# Nanobody design against 5-hydroxyisourate hydrolase

Target, 5-hydroxyisourate hydrolase: MAESRISTHVLDIAQGRPAQGMPITLEGQGLAGIWTVLGKSRTDMDGRSDDLYPANLRLQAGIYRLTFEVSTYFRSQNVTTFYPEVVVLFSLRDVTQPYHIPLLLSPFGYSTYRGS

Starting nanobody, numbered sequentially along its chain: QVQLQESGGGLVQAGGSLRLSCAASGRTISNYLMGWYRQAPGKEREFVATILSPAIIHYADSVKGRFTISRDNAKNTVYLQMNSLKPEDTAVYYCAAFDIRPSGDRGSGGSSYWYWGQGTQVTVSS

Predicted starting complex, target first:
Amino acid sequence: MAESRISTHVLDIAQGRPAQGMPITLEGQGLAGIWTVLGKSRTDMDGRSDDLYPANLRLQAGIYRLTFEVSTYFRSQNVTTFYPEVVVLFSLRDVTQPYHIPLLLSPFGYSTYRGS
Amino acid sequence: QVQLQESGGGLVQAGGSLRLSCAASGRTISNYLMGWYRQAPGKEREFVATILSPAIIHYADSVKGRFTISRDNAKNTVYLQMNSLKPEDTAVYYCAAFDIRPSGDRGSGGSSYWYWGQGTQVTVSS
Repeated sequence: MAESRISTHVLDIAQGRPAQGMPITLEGQGLAGIWTVLGKSRTDMDGRSDDLYPANLRLQAGIYRLTFEVSTYFRSQNVTTFYPEVVVLFSLRDVTQPYHIPLLLSPFGYSTYRGS
Repeated sequence: QVQLQESGGGLVQAGGSLRLSCAASGRTISNYLMGWYRQAPGKEREFVATILSPAIIHYADSVKGRFTISRDNAKNTVYLQMNSLKPEDTAVYYCAAFDIRPSGDRGSGGSSYWYWGQGTQVTVSS
């Protein structure tokens, strides 16, 4: 299956499992710093969101942000979290390849990185 | 696909040290998020540490400063160095591996993304 040009994977490292059902929003920044929603998704049973970037749109160089609604996820698990959401801002220059930007998540800490 | 085998557990006095090893087989784990979890009798499984790379490591608050996770990709092995051990560290320790690669790199559907070892007992006496 073809994957989105921008994708993510959320792992709940505190529980040792994928974070299923997390709402995620991808936005691109246009002229004058205005943000445009490019896609909304919920992570699947494997903690993945492969449908964030529109399939019919060429990847554009620029500034993007991913917003992870982590409190919605943790609330469904009856877990208190420090984070209402996690926002990852990133810049793309090379538009000839897809990008994968995972989130390693616990209720009180996280890491993110550009996947290989 | 991936088999994980822990070793290095045992009985140790409080204040002592142990080094746990987790040898992986069946697949190279260099791109996996590797982790240690523990479970004491009558308690839920508890997060201990994870490592993706030397720059991306997480510890539970209860073990920070005492435990160190590391990996040796040439040996396909993950380690947990446990220092200043306390009786409350007594548990079965499990190694875990998470395949975090993009879906396209793993092919379509079906593959397991999560692997667990059988566990090794650590007992810390007072």

All structures and binding effects here are computed, not measured.

## Round 1: S to R at position 103, W to F at position 114

With these changes, predicted binding goes up. In the binder's CDR3 loop, S103 offers one hydrogen bond to target D50, whereas the long, positive R103 forms salt bridges with target D44, D46 and D50 and lies against R48 despite their like charge. Binder F114 gives up the tryptophan's contacts with target G16, R17 and P18, so the salt bridges are the likelier source of the gain. Both changes enter the baseline.

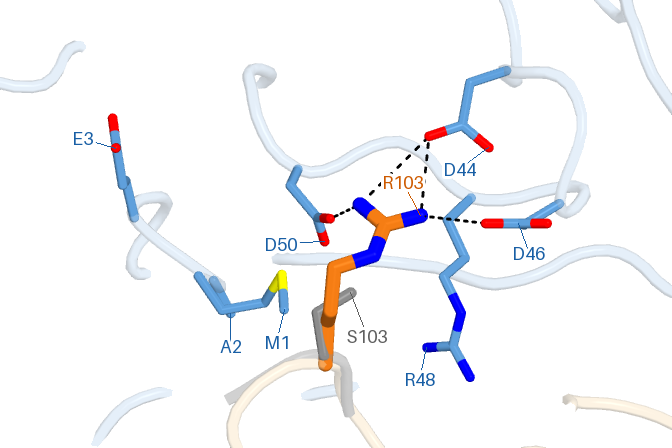
S to R at binder position 103 (old side chain gray, new orange), with target residues including D44, D46, R48 and D50 in blue. These views use one predicted model apiece and draw its polar contacts as dashes; some don't hold up in repeat predictions, and the text doesn't count them.

## Round 2: F to I at position 98, I to L at position 100, R to D at position 103

The predicted interface is far worse than the baseline's. In CDR3, I98 only grazes target L11, and L100 trades target H9 and H100 for L104. Binder D103 loses the salt bridges, and placing an acid near the target's aspartates is probably costly.

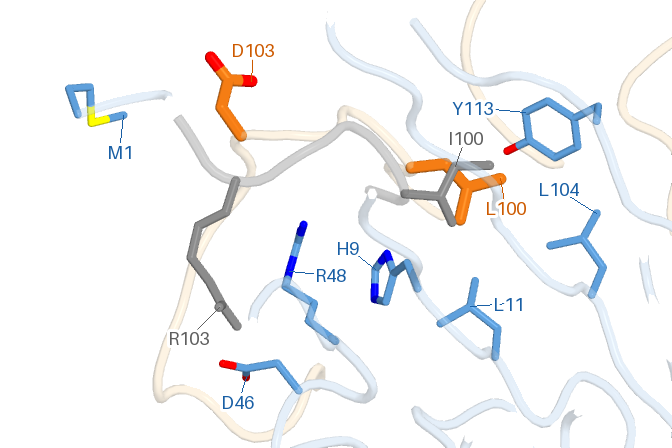
I to L at position 100 and R to D at position 103, near target H9, L11, D46 and R48.

## Round 3: P to Q at position 102, R to L at position 103

If we introduce this pair, we can expect much looser binding. The variant cannot be placed reliably on the target, so there are no new contacts to interpret. It lacks both the proline that rests on target H100 and the charge that pairs with the aspartates.

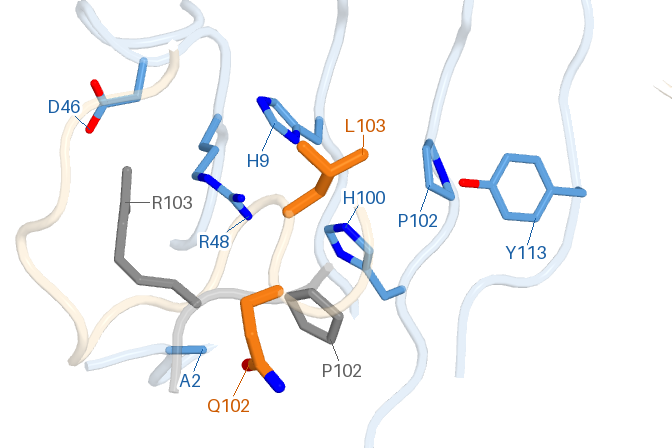
P to Q at position 102 and R to L at position 103, overlaid on the baseline pose near target D46, R48 and H100.

## Round 4: L to W at position 52, R to Y at position 101, R to H at position 103

By the model's reckoning, this variant is a far weaker binder than the baseline. W52 in CDR2 still meets target Y113, while binder Y101 exchanges a backbone hydrogen bond to target R48 for contact with S116. Binder H103, shorter than arginine and mostly neutral, finds no lasting partner.

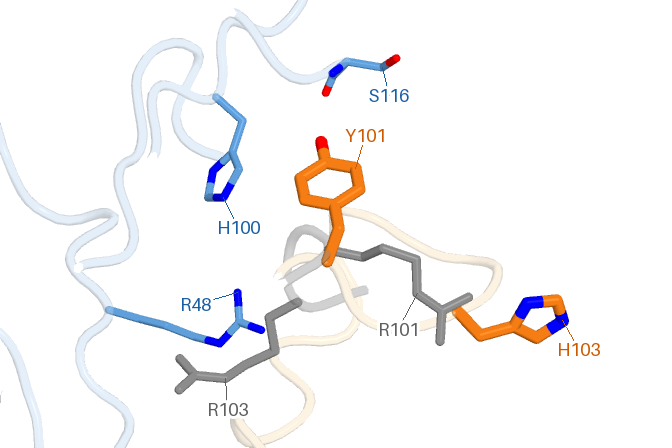
R to Y at position 101 and R to H at position 103, with the old binder overlaid on the new pose near target R48, H100 and S116.

## Round 5: R to Y at position 101, P to V at position 102

Modelled binding goes down with these changes. Binder Y101 settles against target Y113 and G115, and V102 takes over the backbone hydrogen bond to target R48. The unchanged binder R103 loses its bridges to target D44 and D46, suggesting that its neighbours help aim it.

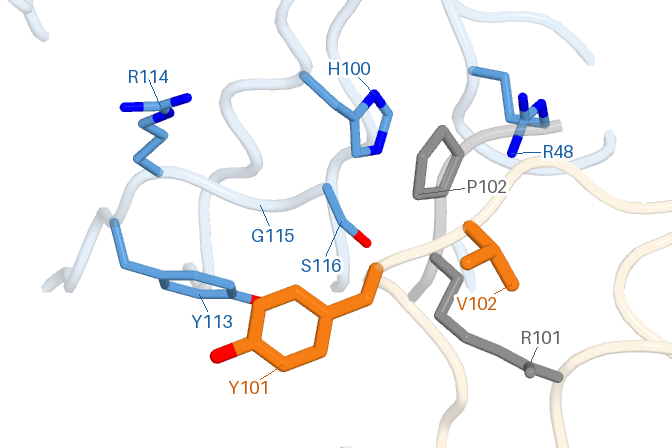
R to Y at position 101 and P to V at position 102, near target R48, H100, Y113 and G115.

## Round 6: I to W at position 56, R to E at position 103

The computed interface is worse than the baseline's. W56 in CDR2 shifts from target Y113 to L104 and S111, and nearby binder H58 loses its contacts. Binder E103 disengages, although binder R106 picks up target D44 and D50, perhaps cushioning the charge reversal.

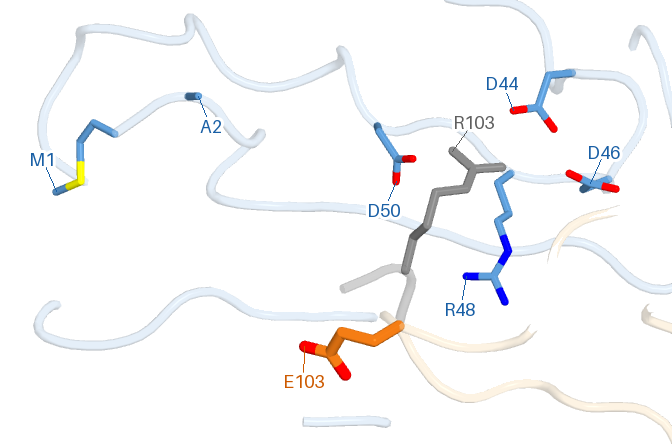
R to E at position 103, near target D44, D46, R48 and D50.

## Round 7: F to N at position 98, D to Y at position 99, R to W at position 103

If we make these changes, the prediction is much looser binding. The original residues supply packing on target L11 and G16, a backbone hydrogen bond to R48 and the salt bridges. No dependable arrangement of the complex emerges, so the damage cannot be apportioned.

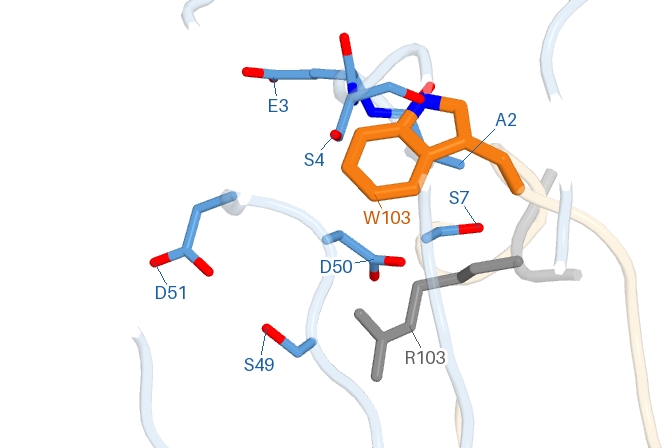
R to W at position 103, overlaid on the baseline pose near target E3, S7, D50 and D51.

## Round 8: L to Q at position 52, G to L at position 104

The model rates this variant about as good a binder as the baseline. Binder Q52 keeps the contact with target Y113, hinting that a neutral polar side chain is tolerated there. The new leucine reaches target E3, but the pair brings no net gain and is not kept.

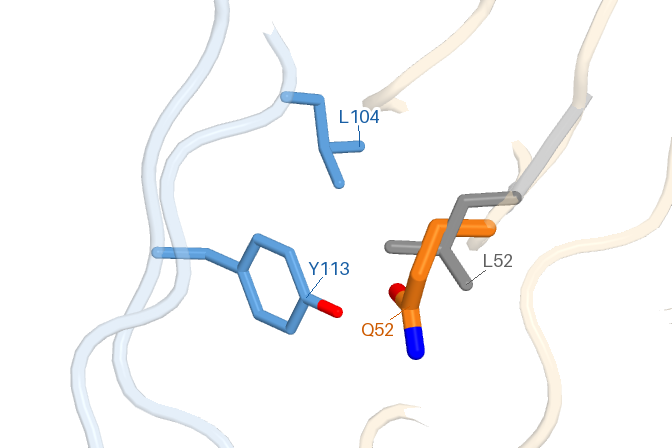
L to Q at position 52, near target L104 and Y113.

## Round 9: L to S at position 33, R to S at position 101, Y to A at position 113

Predicted binding falls sharply with this set. S33 in CDR1 loses the leucine's hydrophobic contact with target L104. Binder S101 and A113 keep their predecessors' partners, yet R103 lets go of target D44 and D46. Lost packing and lost charge pairing may both contribute.

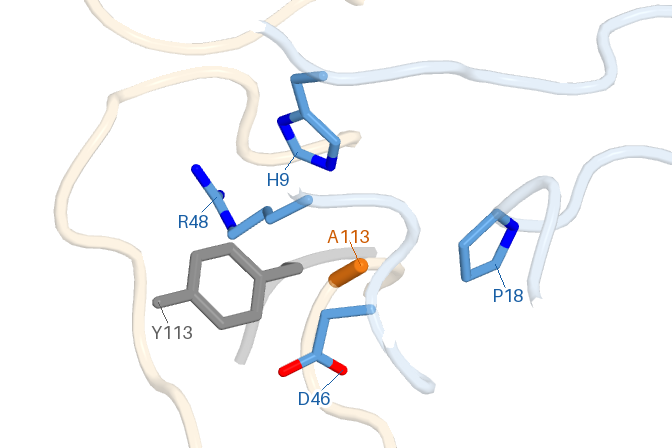
Y to A at binder position 113, near target H9, P18, D46 and R48.

## Round 10: G to Y at position 104, Y to E at position 113

The interface is predicted to be better than the baseline's. Where glycine has no stable contact, binder Y104 touches target P98 and hydrogen-bonds to S116. Binder E113 stays beside target D46, now a like charge, but gains a salt bridge with target R48 that may offset the repulsion. Either change could be responsible, and both join the baseline.

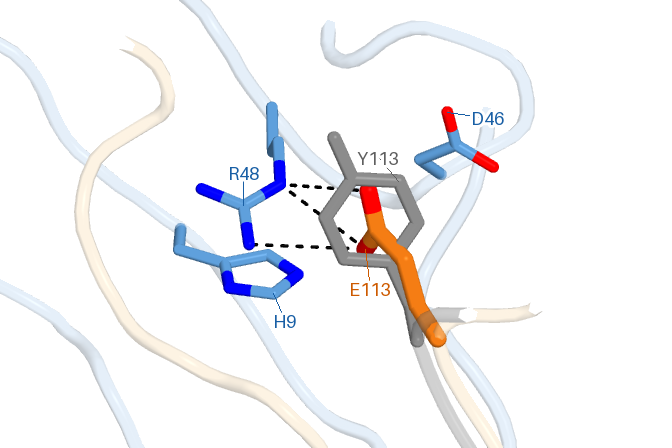
Y to E at binder position 113, near target H9, D46 and R48.

## Round 11: F to V at position 98, I to V at position 100, S to G at position 108

If we introduce these smaller residues, we see tighter computed binding. Binder V98 keeps target L11 but drops G16, V100 only brushes its surroundings, and position 108 remains out of contact. Elsewhere, binder T50 gains target I13 and binder F114 gains target G16, while binder H58 leaves I13. The binder may seat better, though the contacts do not clearly explain the gain. All three changes carry forward.

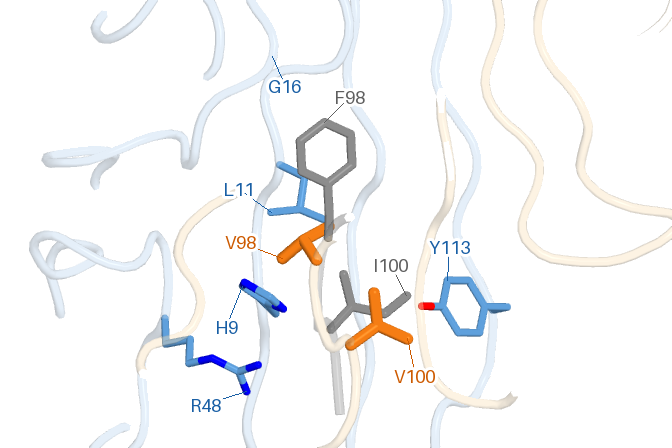
F to V at position 98 and I to V at position 100, near target H9, L11, G16 and Y113.

## Round 12: S to H at position 111, S to Y at position 112

By the model's reckoning, this variant binds more weakly than the baseline. Binder H111 presses on target D46, and Y112 adds a hydrogen bond to target H9. However, target R48 loses its hydrogen bonds to binder S112 and the backbones of D99 and R101, so the added bulk may disrupt more than it contributes.

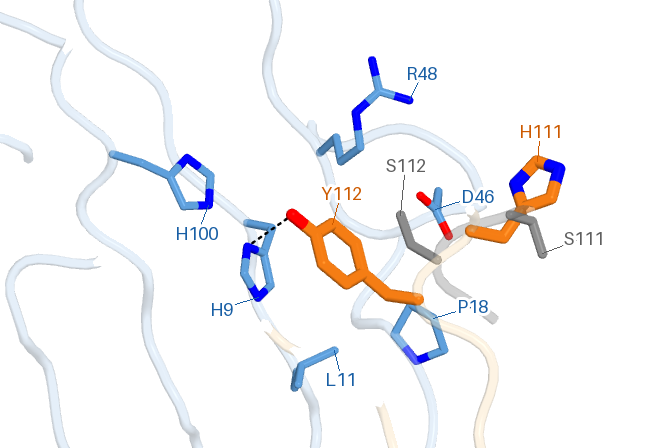
S to H at position 111 and S to Y at position 112, near target H9, D46 and R48.

## Round 13: L to A at position 52, R to Y at position 103, S to R at position 111

Expected binding drops steeply with these changes. Binder A52 still touches target Y113, but Y103 merely skims target R48 and D50. Binder R111 forms a salt bridge with target D46, apparently a poor substitute for an arginine that spans the whole acidic cluster.

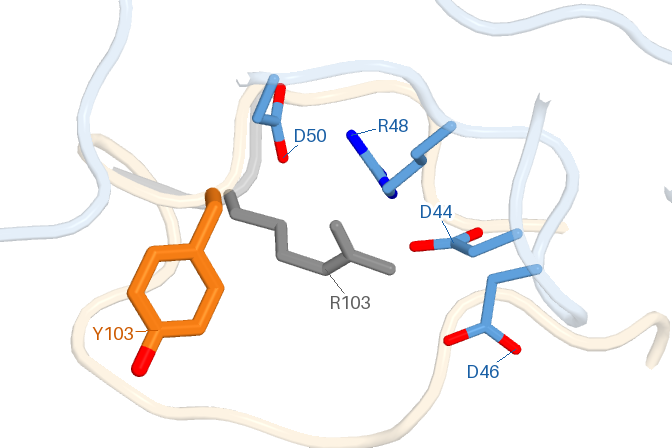
R to Y at position 103, near target D44, D46, R48 and D50.

## Round 14: R to D at position 103, E to Y at position 113

The modelled interface is far worse than the baseline's. Binder D103 pairs with target R48 but forfeits the aspartate bridges and sits near the like-charged target D50. Binder E113 by now only grazes target D46, and its replacement makes no lasting contact, so position 103 is the likelier cause.

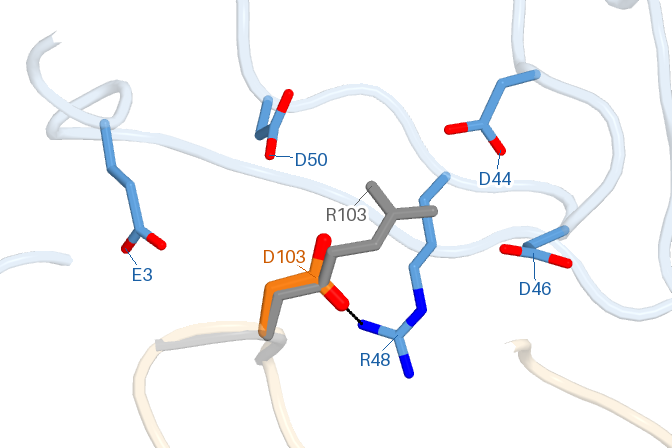
R to D at position 103, near target D44, D46, R48 and D50.

## Round 15: D to A at position 99, R to N at position 101, Y to W at position 104

If we introduce this set, we can expect far looser binding. Binder A99 and N101 lose the backbone hydrogen bonds to target R48, and W104 moves from target E3, the tyrosine's current partner, to S7 and D50. Binder R103 again loses target D44 and D46, consistent with a displaced loop.

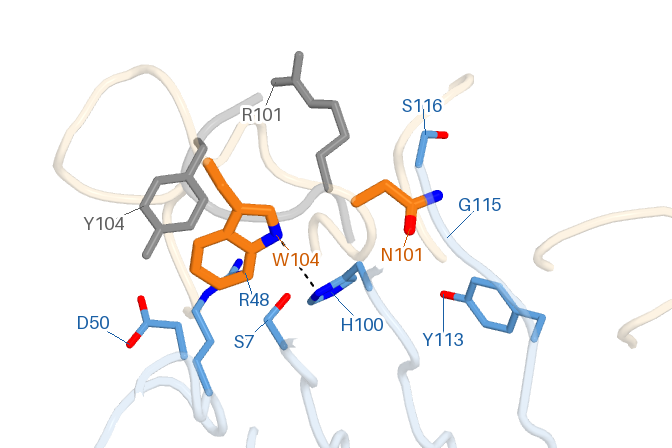
R to N at position 101 and Y to W at position 104, near target S7, R48, D50 and H100.

## Round 16: I to N at position 56, P to G at position 102

The model judges this variant a much weaker binder than the baseline. Binder N56 swaps packing on target Y113 for a hydrogen bond to target S111. Binder G102 leaves target H100 and bonds to R48 in place of binder R101, while R103 loses target D44. Flexible glycine may relax a shape that proline holds.

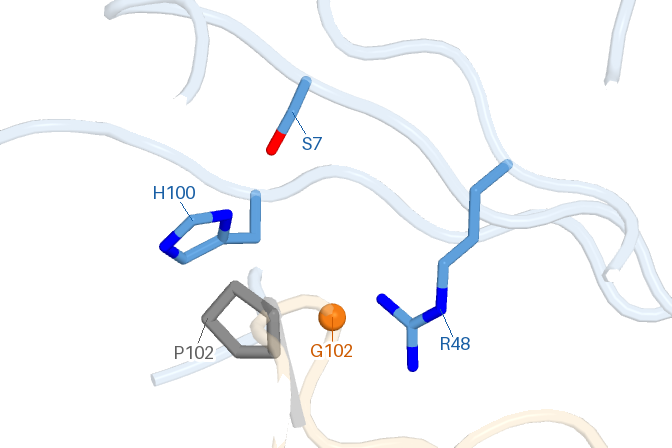
P to G at position 102, near target S7, R48 and H100.

## Round 17: L to D at position 52, R to D at position 106

Computed binding goes far down with this pair. Binder D52 adds a hydrogen bond to target Y113, but shielding a charge from water against that ring is probably expensive. Binder D106 removes a repulsion with target R48, yet makes CDR3 more negative opposite an acidic surface, and binder Y104 loses target E3.

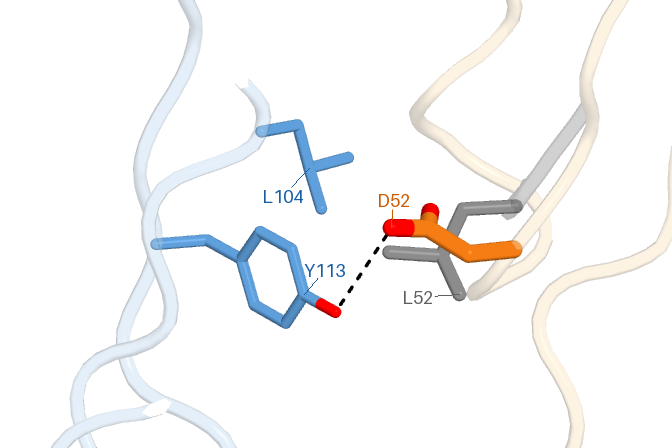
L to D at position 52, near target L104 and Y113.

## Round 18: L to F at position 52, S to N at position 111

The predicted interface is worse than the baseline's. Binder F52 lies against target Y113 as leucine does, and N111 loses only a faint touch on target D46. These small differences do not explain the decline.

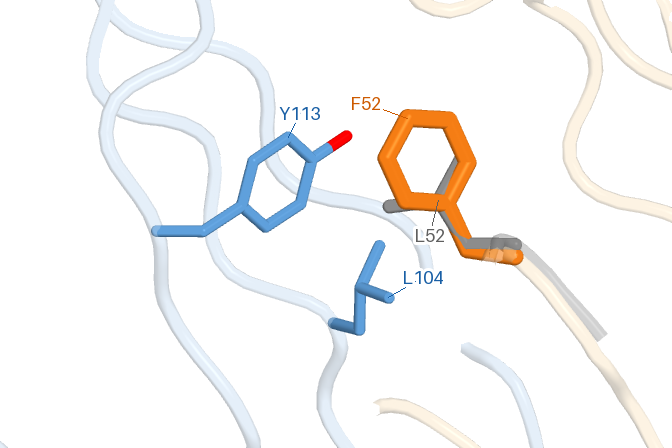
L to F at position 52, near target L104 and Y113.

## The resulting design

The best design comes from round 11 and combines the changes of rounds 1, 10 and 11. It is predicted to bind far better than the start, with a confidently modelled interface.

Final sequence: QVQLQESGGGLVQAGGSLRLSCAASGRTISNYLMGWYRQAPGKEREFVATILSPAIIHYADSVKGRFTISRDNAKNTVYLQMNSLKPEDTAVYYCAAVDVRPRYDRGGGGSSEFYWGQGTQVTVSS

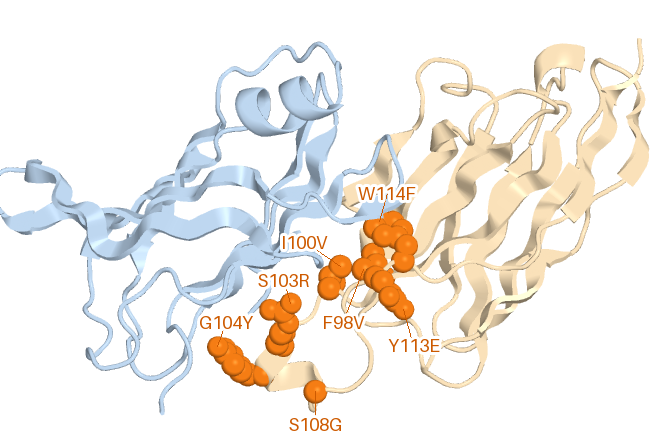
The final complex, with the target pale blue, the binder pale orange and side chains that differ from the start as orange spheres.

## What this target wants from a binder

Above all, the predictions favor arginine at binder position 103, reaching target D44, D46 and D50. Every variant replacing it fares worse, though always alongside other changes. They also favor keeping binder D99, R101 and S112 hydrogen-bonded to target R48, and binder P102 against target H100, which together appear to position the loop.

Elsewhere, the favored side chains are mostly aliphatic and modest in size: binder L33 on target L104, L52 and I56 on target Y113, and valines at 98 and 100 near target L11. Binder aromatics Y37, F47 and F114 cover the target stretch from I13 to P18. Binder Y104 and E113 are supported only as a pair.

The predictions argue against acids at binder positions 52, 103 and 106, extra bulk at 111 and 112, and new contacts gained at the cost of the R103 salt bridges or the hydrogen bonds to target R48.